The chemical problem at this site was how to hold a surface crowded with arginines. Their side chains are long, flexible and positively charged, and a binder that takes them out of water has to repay the cost through charge pairing, hydrogen bonds or close packing. The site lay mostly on loops and strands of the osmotically inducible protein OsmY from Paraburkholderia, and the binder was an antibody Fv.

Target sequence: MPTDASAQSQSIAASPARNRPDSELVRDVRRALARTPNLHSTAIHVQARRGVVTLTGWVPQRAQVQRAGSVARSVRGVRQVINHLNVRTRGASGH

Starting Fv: VH: EVQLVESGGGLVQPGGSLRLSCAASGFTFSSYDMNWVRQAPGKGLEWVSWIANKERRTYYADSVKGRFTISRDNAKNSLSLQMNSLRDEDTAVYYCAREVLTSITLYMDVWGQGTTVTVSS VL: DIQMTQSPSSVSASVGDRVTITCRASQGIGNNLAWYQQKPGKAPKFLIYAASKLHSGVPSRFSGSGSGTDFTLTISSLQPEDFATYYCLQAFSSDDTFGGGTKVEIK

A model of the two together, with the target as the first chain:
């Protein structure tokens, strides 16, 4: 998967990000998370509000919280990420 | 001292137009997103519109889309709301409010005193 | 649109009482919820952000709790200056929505 520098360069040149609907941001963030190696993204809920992305739900490892935040922040048009992901160990029932 | 002062309210007939202004002082205006929030007489608060600090991105409540236009002039530290095709239900006190965005949340921390719009025949 | 249902719509209370106000969101909003106080003829005053964190200068008798869909504002010992209307606000979706308000009035 391309690095942040590659994605940012393409985003700046490719389209007018400044008026992107929040639904497009959600779709692109979900896509980026799903393509990220070593990230369990199926329990991550993505919401966008006026270019601010909020991540809720859970991942199995602490490192994945930070990885998900960084990936979401790298998507073109995202102004800020509010990261509310929890860590949930395998076999725990949860919220 | 951080201050927001609204002006431009008044009495207008249905179908008419009015332009509200909000003068900001005491902070770096161009660093903050801004909102308009209104309150009909005896009723609760209703968010109306938002504009980004340095981007042209804007959002509107469904009740005002197509009729209201939010804008800002960062050189003059001013926020504006152009209101067209006014209706009786637009009668309210209109507040401008500064939005703070942090890595953990967002909120409207500073509000003006409000300006009153009355839409009546 | 996220609906914010605030209850009760009003409460009569005496100085010293514990007052509890609730907001329920029609869908999960994480902790992207704020509380505001408004006195008649005045602009709203910011109290609590991120559901539970007190804004600078807010007395410690105010507290907020909750996440997801169910949120509570508590005033542990009501003071004369606390008679006001309280609003919750969700800032999770692009269309911010306030709760309907709770008027706290003197008994």
């Amino acid at each position: 998967m391309p690095t942040d520098a590659s994605a940012q360069s393409q985003s700046i040149a490719a389209s007018p990000a400044r008026n992107r609907p929040d639904s497009e941001l959600v779709r692109d963030v979900r896509r980026a998370l799903a393509r990220t190696p070593n990230l369990h993204s199926t329990a991550i809920h993505v919401q966008a509000r006026r270019g601010v992305v909020t991540l809720t739900g859970w991942v199995p490892q602490r490192a994945q919280v930070q990885r998900a935040g960084s990936v979401a922040r790298s998507v073109r048009g995202v102004r800020q990420v509010i990261n509310h992901l929890n860590v949930r160990t395998r076999g725990a029932s949860g919220h | 001292e951080v201050q927001l002062v609204e002006s431009g309210g008044g009495l207008v007939q249905p179908g008419g137009s009015l332009r509200l202004s909000c003068a900001a002082s005491g902070f770096t205006f161009s660093s903050y997103d801004m909102n308009w929030v209104r309150q009909a007489p005896g009723k609760g608060l209703e968010w109306v519109s938002w504009i980004a600090n340095k981007e042209r991105r804007t959002y509107y409540a469904d009740s005002v889309k197509g009729r209201f236009t939010i804008s800002r002039d960062n050189a003059k530290n001013s926020l504006s709301l152009q209101m067209n095709s006014l209706r009786d239900e637009d009668t309210a006190v209109y507040y401008c409010a500064r939005e703070v965005l942090t890595s953990i949340t967002l909120y409207m921390d500073v509000w003006g005193q409000g300006t009153t719009v009355t839409v009546s025949s | 649109d996220i609906q914010m249902t605030q209850s009760p719509s009003s409460v009569s209370a005496s100085v010293g009482d514990r007052v509890t106000i609730t907001c329920r969101a029609s869908q999960g909003i994480g902790n992207n919820l704020a509380w505001y106080q408004q006195k008649p003829g005045k602009a709203p005053k910011f109290l609590i952000y991120a559901a539970s964190k007190l804004h600078s200068g807010v007395p410690s008798r105010f507290s907020g709790s909750g996440s997801g869909t169910d949120f509570t504002l508590t005033i542990s010992s009501l003071q004369p200056e606390d008679f006001a209307t309280y609003y919750c606000l969700q800032a999770f979706s692009s269309d911010d929505t306030f709760g309907g308000g709770t008027k706290v009035e003197i008994k």

All structures and outcomes here were computed, and none was measured at the bench. Binder residues are marked HC (heavy chain) or LC (light chain), and residues with no chain mark belong to the target. Numbering runs sequentially along each chain and follows no antibody scheme. Each mutant was made from, and compared with, the best design so far, called the reference.

The first mutant carried HC W50E in CDR-H2, where the tryptophan had rested against target R50. With this edit, the binder ended up with worse predicted binding. No reliable pose emerged, so the new contacts were unknown. A glutamate can pair with arginine, but here the charge probably could not make up for losing the broad indole ring.

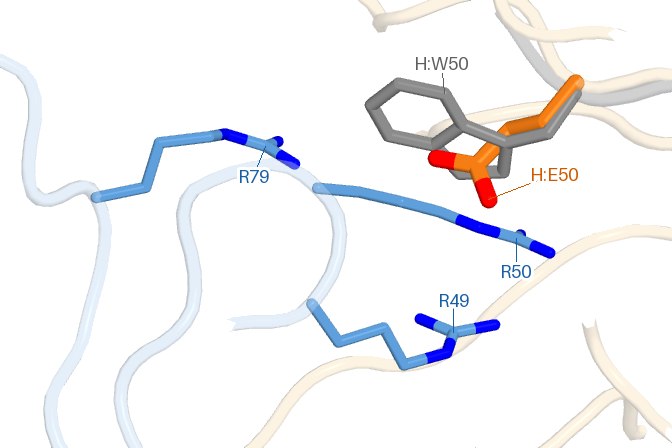
HC W50E overlaid on the reference pose, with the old side chain in gray, the new one in orange and target R49, R50 and R79 in blue. The close-ups each come from a single predicted structure, whose polar contacts are dashed; a bond that most other predictions lack is treated as absent in the text.

HC W50D was combined with HC L106G in CDR-H3. The tryptophan had lain against R50 and the leucine against R49. The pair seemed to hurt predicted binding severely, and the complex could not be placed with confidence. Stripping cover from both neighboring arginines was a plausible cause, although the share of each edit was unknown.

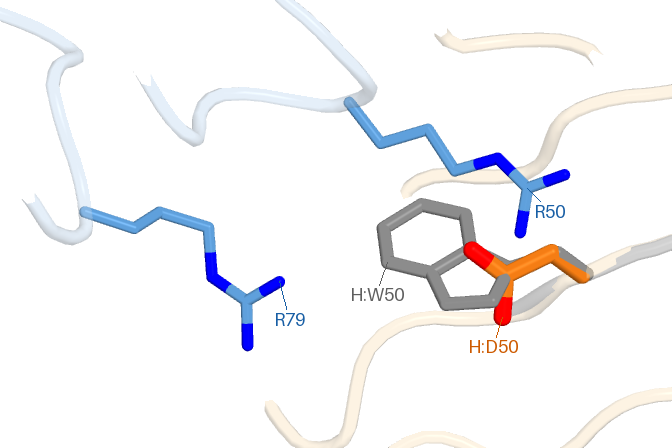
HC W50D overlaid on the reference pose, beside target R50 and R79.

The next mutant joined HC N35Y in CDR-H1 to LC D96G in CDR-L3. The asparagine had hydrogen-bonded to R50, and the aspartate had formed salt bridges with R49 and R50. The binder was predicted to be far looser than the reference, and its pose was uncertain. Glycine could offer the arginines no countercharge, and tyrosine may have been too large for the asparagine's space, so either edit could have done the harm.

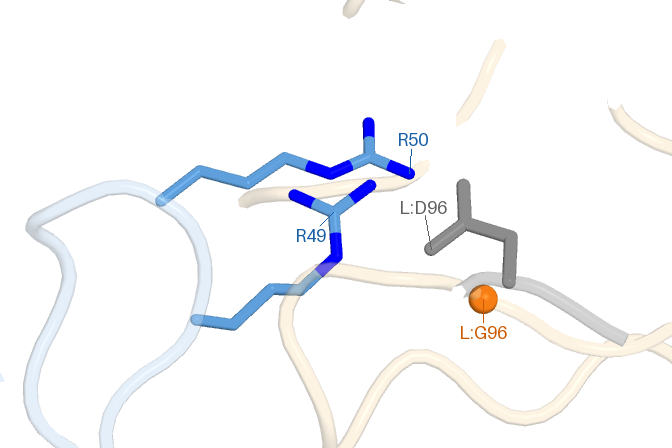
LC D96G overlaid on the reference pose, beside target R49 and R50.

HC L101S in CDR-H3 came with LC A91L in CDR-L3. The HC leucine had leaned on V52 and Q80, while the LC alanine had touched R49 and hydrogen-bonded to it through its own backbone. Where these edits were made, predicted affinity climbed, and the mutant became the reference. LC L91 lay against R49, HC S101 only grazed V52 and Q80, and HC L106 gained contact with V52 and I82. The larger LC side chain may have covered R49 better, or the small serine may have let HC L106 settle onto the hydrophobic patch. Neither edit was tested alone.

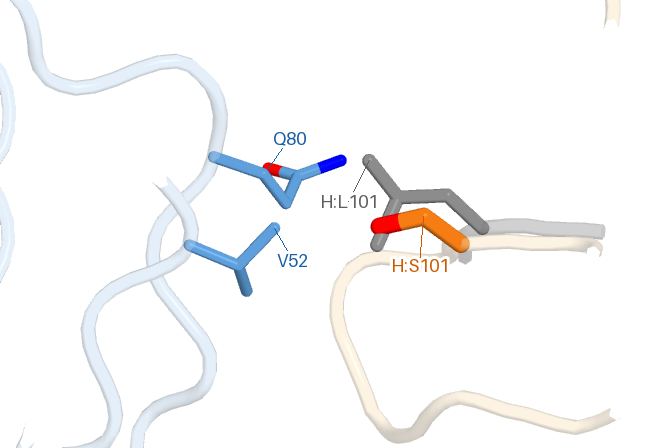
HC L101S with target V52 and Q80.

HC Y59R in CDR-H2 was paired with LC D96Y. The tyrosine had hydrogen-bonded to D22 and flanked R50, and the aspartate had paired with R49 and R50. Judged against the reference, the edits conferred greatly diminished binding in the prediction. There was no trustworthy pose to inspect. Removing an acid while adding a positive charge probably suited the arginine cluster poorly, and the result resembled that of the other mutant lacking LC D96.

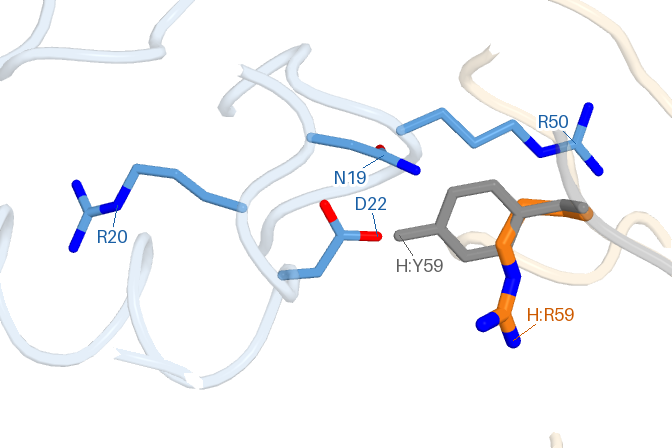
HC Y59R overlaid on the reference pose, near target N19, R20, D22 and R50.

Another mutant combined HC W50Q with HC I104T in CDR-H3. The tryptophan had covered R50, and the isoleucine's backbone had hydrogen-bonded to H84. As for this pair, the modelled binder ended up binding worse. HC Q50 still touched R50 and also hydrogen-bonded to it, while HC T104 only brushed I82 and H84. The HC T58 backbone gained a bond to N19, and HC Y59 lost its bond to D22. A polar contact may have been a poor exchange for the ring, but the threonine could also have contributed.

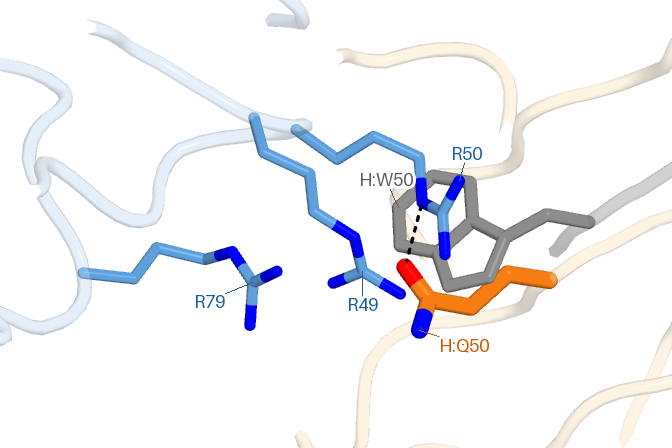
HC W50Q with target R49, R50 and R79.

HC R57Q in CDR-H2 was made together with LC Q27H in CDR-L1. In the reference, the arginine lay against N19 and R50, bonded to the backbone of R20 and R50, and formed a salt bridge with D22, though it sat near the like charge of R79. The LC glutamine had no lasting contact with the target. The edits seemed to hurt predicted binding. HC Q57 kept only the contact with N19, and LC H27 remained unengaged. Hydrogen bonds from HC N35 to R50, HC Y59 to D22 and LC N32 to T54 also disappeared. Loss of the arginine's network was the likelier cause, though it was not isolated.

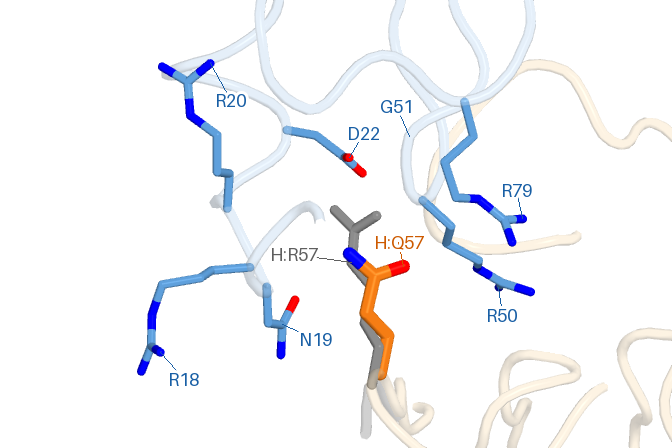
HC R57Q among target residues including N19, R20, D22, R50 and R79.

The single edit HC Y59F removed the hydroxyl from a tyrosine that had bonded to D22 and flanked R50. The binder was predicted to be on par with the reference, and the edit was not carried forward. The phenylalanine ring still met R50, which suggested that the bond to D22 was worth little overall. Such bonds often only replace those that both partners would make with water.

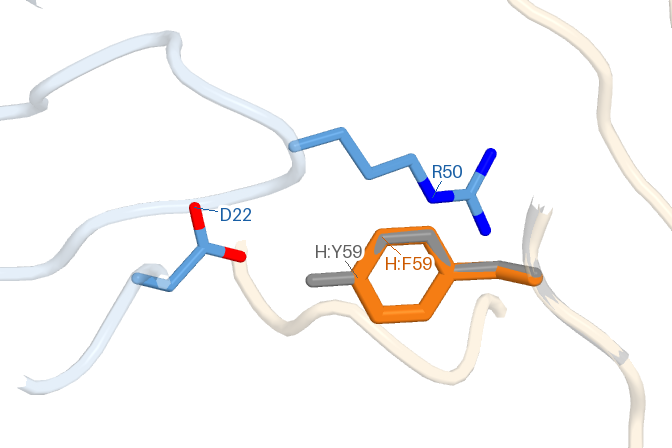
HC Y59F near target D22 and R50, with the reference overlaid on the mutant's pose.

HC R56L, in CDR-H2, replaced an arginine that had pressed against R18 despite their shared charge. Where this edit was made, computed affinity was roughly preserved, and the reference stayed as it was. The leucine hardly reached R18. Relief from repulsion may have offset the lost packing, or the side chain may simply have mattered little.

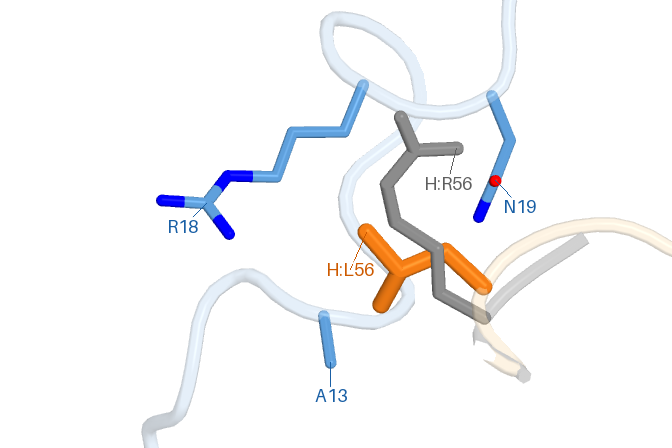
HC R56L with target A13, R18 and N19.

HC L106F placed an aromatic ring where the leucine had contacted R49, V52 and I82. Judged against the reference, it conferred improved predicted binding, and it was carried forward. The phenylalanine sat against R49 and V52, and the binder shifted on the target. HC R57 gained a hydrogen bond to the G77 backbone, and HC Y59 traded its bond to D22 for one to the R20 backbone. The backbone bond to H84 passed from HC I104 to HC S103, and LC N32 let go of T54. A flat ring probably covered the arginine and valine better, although the rearrangement could have supplied part of the gain.

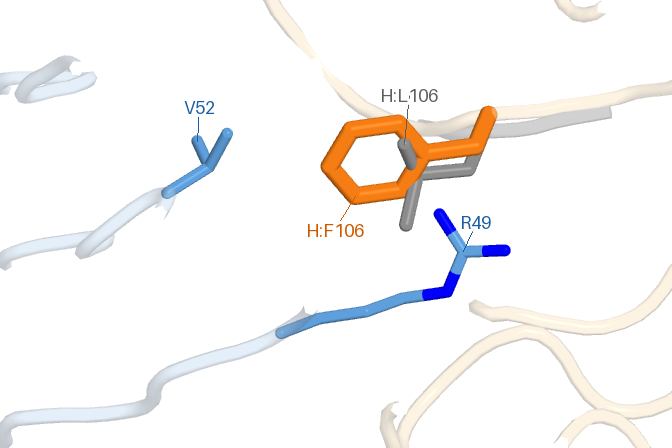
HC L106F near target R49 and V52, with the earlier binder overlaid on the mutant's pose.

HC Y59F was then made in this reference, where the tyrosine touched N19 and R50 and bonded to the R20 backbone. This time the binder ended up with better predicted binding, and the mutant became the reference. HC F59 nestled against N19, R20 and R50. The LC F92 backbone gained a bond to Q47, while HC W50 lost a contact with R79. The shifted pose had apparently put the ring where packing served better than a hydroxyl, so the value of the same edit depended on its surroundings.

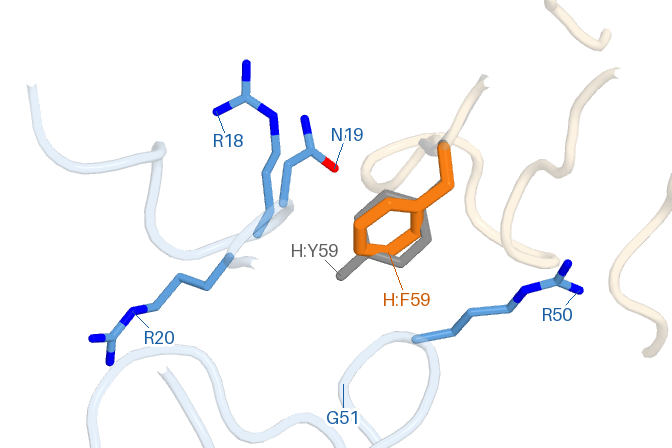
HC Y59F with target R18, N19, R20, R50 and G51.

HC W50D was next made alone, replacing the tryptophan that still lay against R50. The edit seemed to hurt predicted binding. The aspartate kept contact with R50 and formed a salt bridge with it, but the bonds from HC N53 to R79 and from the LC F92 backbone to Q47 were lost. Together with the glutamate and glutamine mutants, this suggested that a large ring, perhaps also by bracing its neighbors, was worth more here than a polar partner for R50.

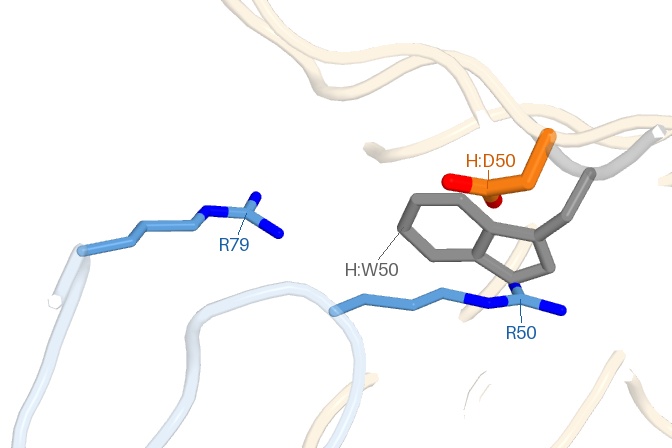
HC W50D with target R50 and R79.

HC R56M was paired with LC F92I in CDR-L3. The arginine's backbone had bonded to R18, and the phenylalanine had both rested on Q47 and bonded to it through its backbone. The binder was predicted to be much looser than the reference. HC M56 kept the backbone bond and added packing with R18, whereas LC I92 touched Q47 without the bond. HC W50 gained contact with R79 and HC F106 with I82, but bonds from HC N53 to R79, HC S103 to H84 and LC L91 to R49 were lost. Since leucine had earlier been tolerated at HC 56, suspicion fell on the branched isoleucine disturbing CDR-L3, though no mutant isolated it.

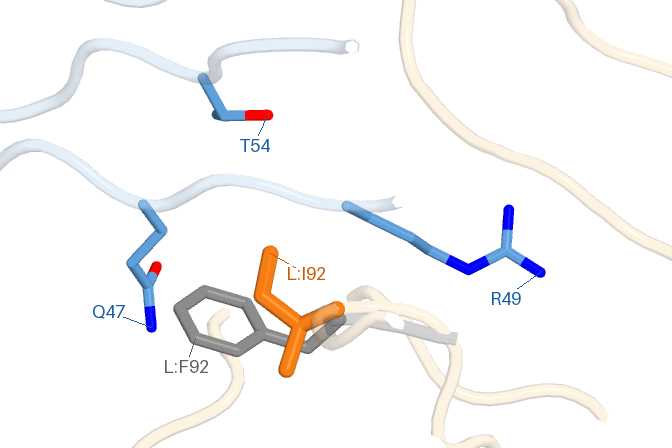
LC F92I near target Q47, R49 and T54, with the reference overlaid on the mutant's pose.

HC R57L came with LC F92G. The arginine now lay along R18 and R79, close to the latter's charge, and bonded to the G77 backbone, while the phenylalanine held Q47. Where these edits were made, predicted affinity fell. In an altered pose, HC L57 met N19 and R79, and LC G92 only skimmed Q47, A48 and R49. HC I104 gained packing with H84 and the LC G28 backbone bonded to Q47, but HC N53 and HC S103 lost their bonds to R79 and H84. The new contacts probably could not replace the arginine's reach and the ring's surface.

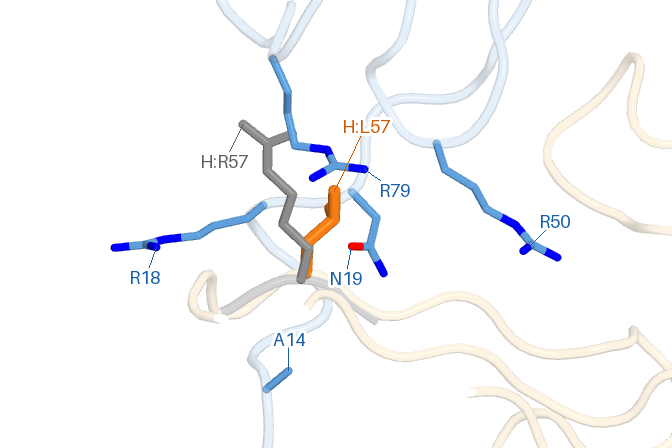
HC R57L near target R18, N19, R50 and R79, with the reference overlaid on the mutant's pose.

HC R57N and LC F92I changed the same positions, replacing the arginine beside R18, G77 and R79 and the ring on Q47. Judged against the reference, they conferred sharply diminished predicted binding. The binder moved, leaving HC N57 without a stable contact and LC I92 only just reaching R79, and HC N53 lost its bond to R79. Both mutants containing LC F92I fared very poorly, which fitted a mismatch for isoleucine there, but each carried a second edit.

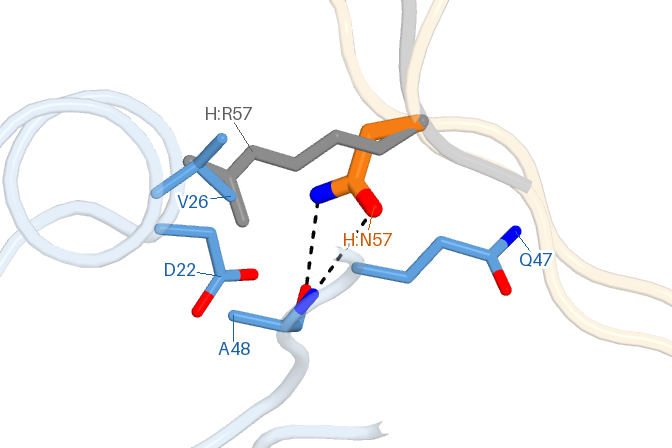
HC R57N with target D22, V26, Q47 and A48, and the reference overlaid on the mutant's pose.

HC I104K put a positive charge where the isoleucine had only grazed H84. With this edit, the modelled binder ended up binding about as well as before, and the reference was kept. The lysine likewise made only glancing contact with H84, and the bond from the LC F92 backbone to Q47 was lost. The charge was probably tolerated because it could stay in water at the rim of the interface.

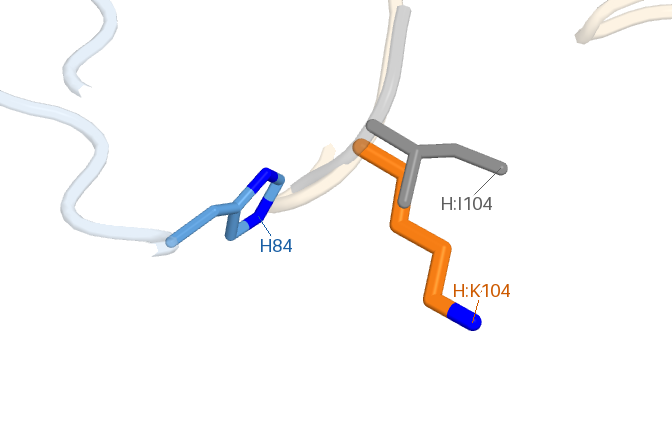
HC I104K with target H84.

The best design overall carried HC Y59F, HC L101S, HC L106F and LC A91L. It was predicted to bind far better than the starting Fv, and its interface was modelled with confidence.

Final Fv: VH: EVQLVESGGGLVQPGGSLRLSCAASGFTFSSYDMNWVRQAPGKGLEWVSWIANKERRTFYADSVKGRFTISRDNAKNSLSLQMNSLRDEDTAVYYCAREVSTSITFYMDVWGQGTTVTVSS VL: DIQMTQSPSSVSASVGDRVTITCRASQGIGNNLAWYQQKPGKAPKFLIYAASKLHSGVPSRFSGSGSGTDFTLTISSLQPEDFATYYCLQLFSSDDTFGGGTKVEIK

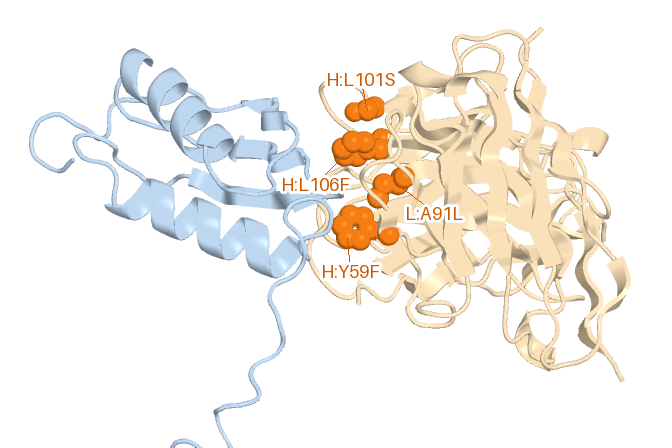
The whole final complex, with the target in pale blue, the binder in pale orange and the side chains that differ from the start as orange spheres.

The predictions favored a binder that gave target R49 and R50 both countercharge and cover. HC E99 and LC D96 supplied the acids, and HC N35 and the CDR-L3 backbone added hydrogen bonds. HC W47, HC W50 and HC F59 surrounded R50 with rings, while HC F106 and LC L91 covered R49. Single edits supported tryptophan at HC 50, phenylalanine at HC 106 and, once that was present, phenylalanine at HC 59. Leucine at LC 91 and serine at HC 101 were supported only as a pair. The roles of HC E99 and HC W47 rested on modelled contacts alone, as did those of HC D33 with R79 and LC S94 with D22.

Around this core, the predictions favored keeping the long arginine at HC 57 and the aromatic ring at LC 92, while leucine at HC 56 and lysine at HC 104 made little difference. They disfavored every mutant that removed LC D96, HC R57 or LC F92, though always alongside another edit. They also argued against trading the tryptophan beside R50 for an acid, even one that formed a salt bridge.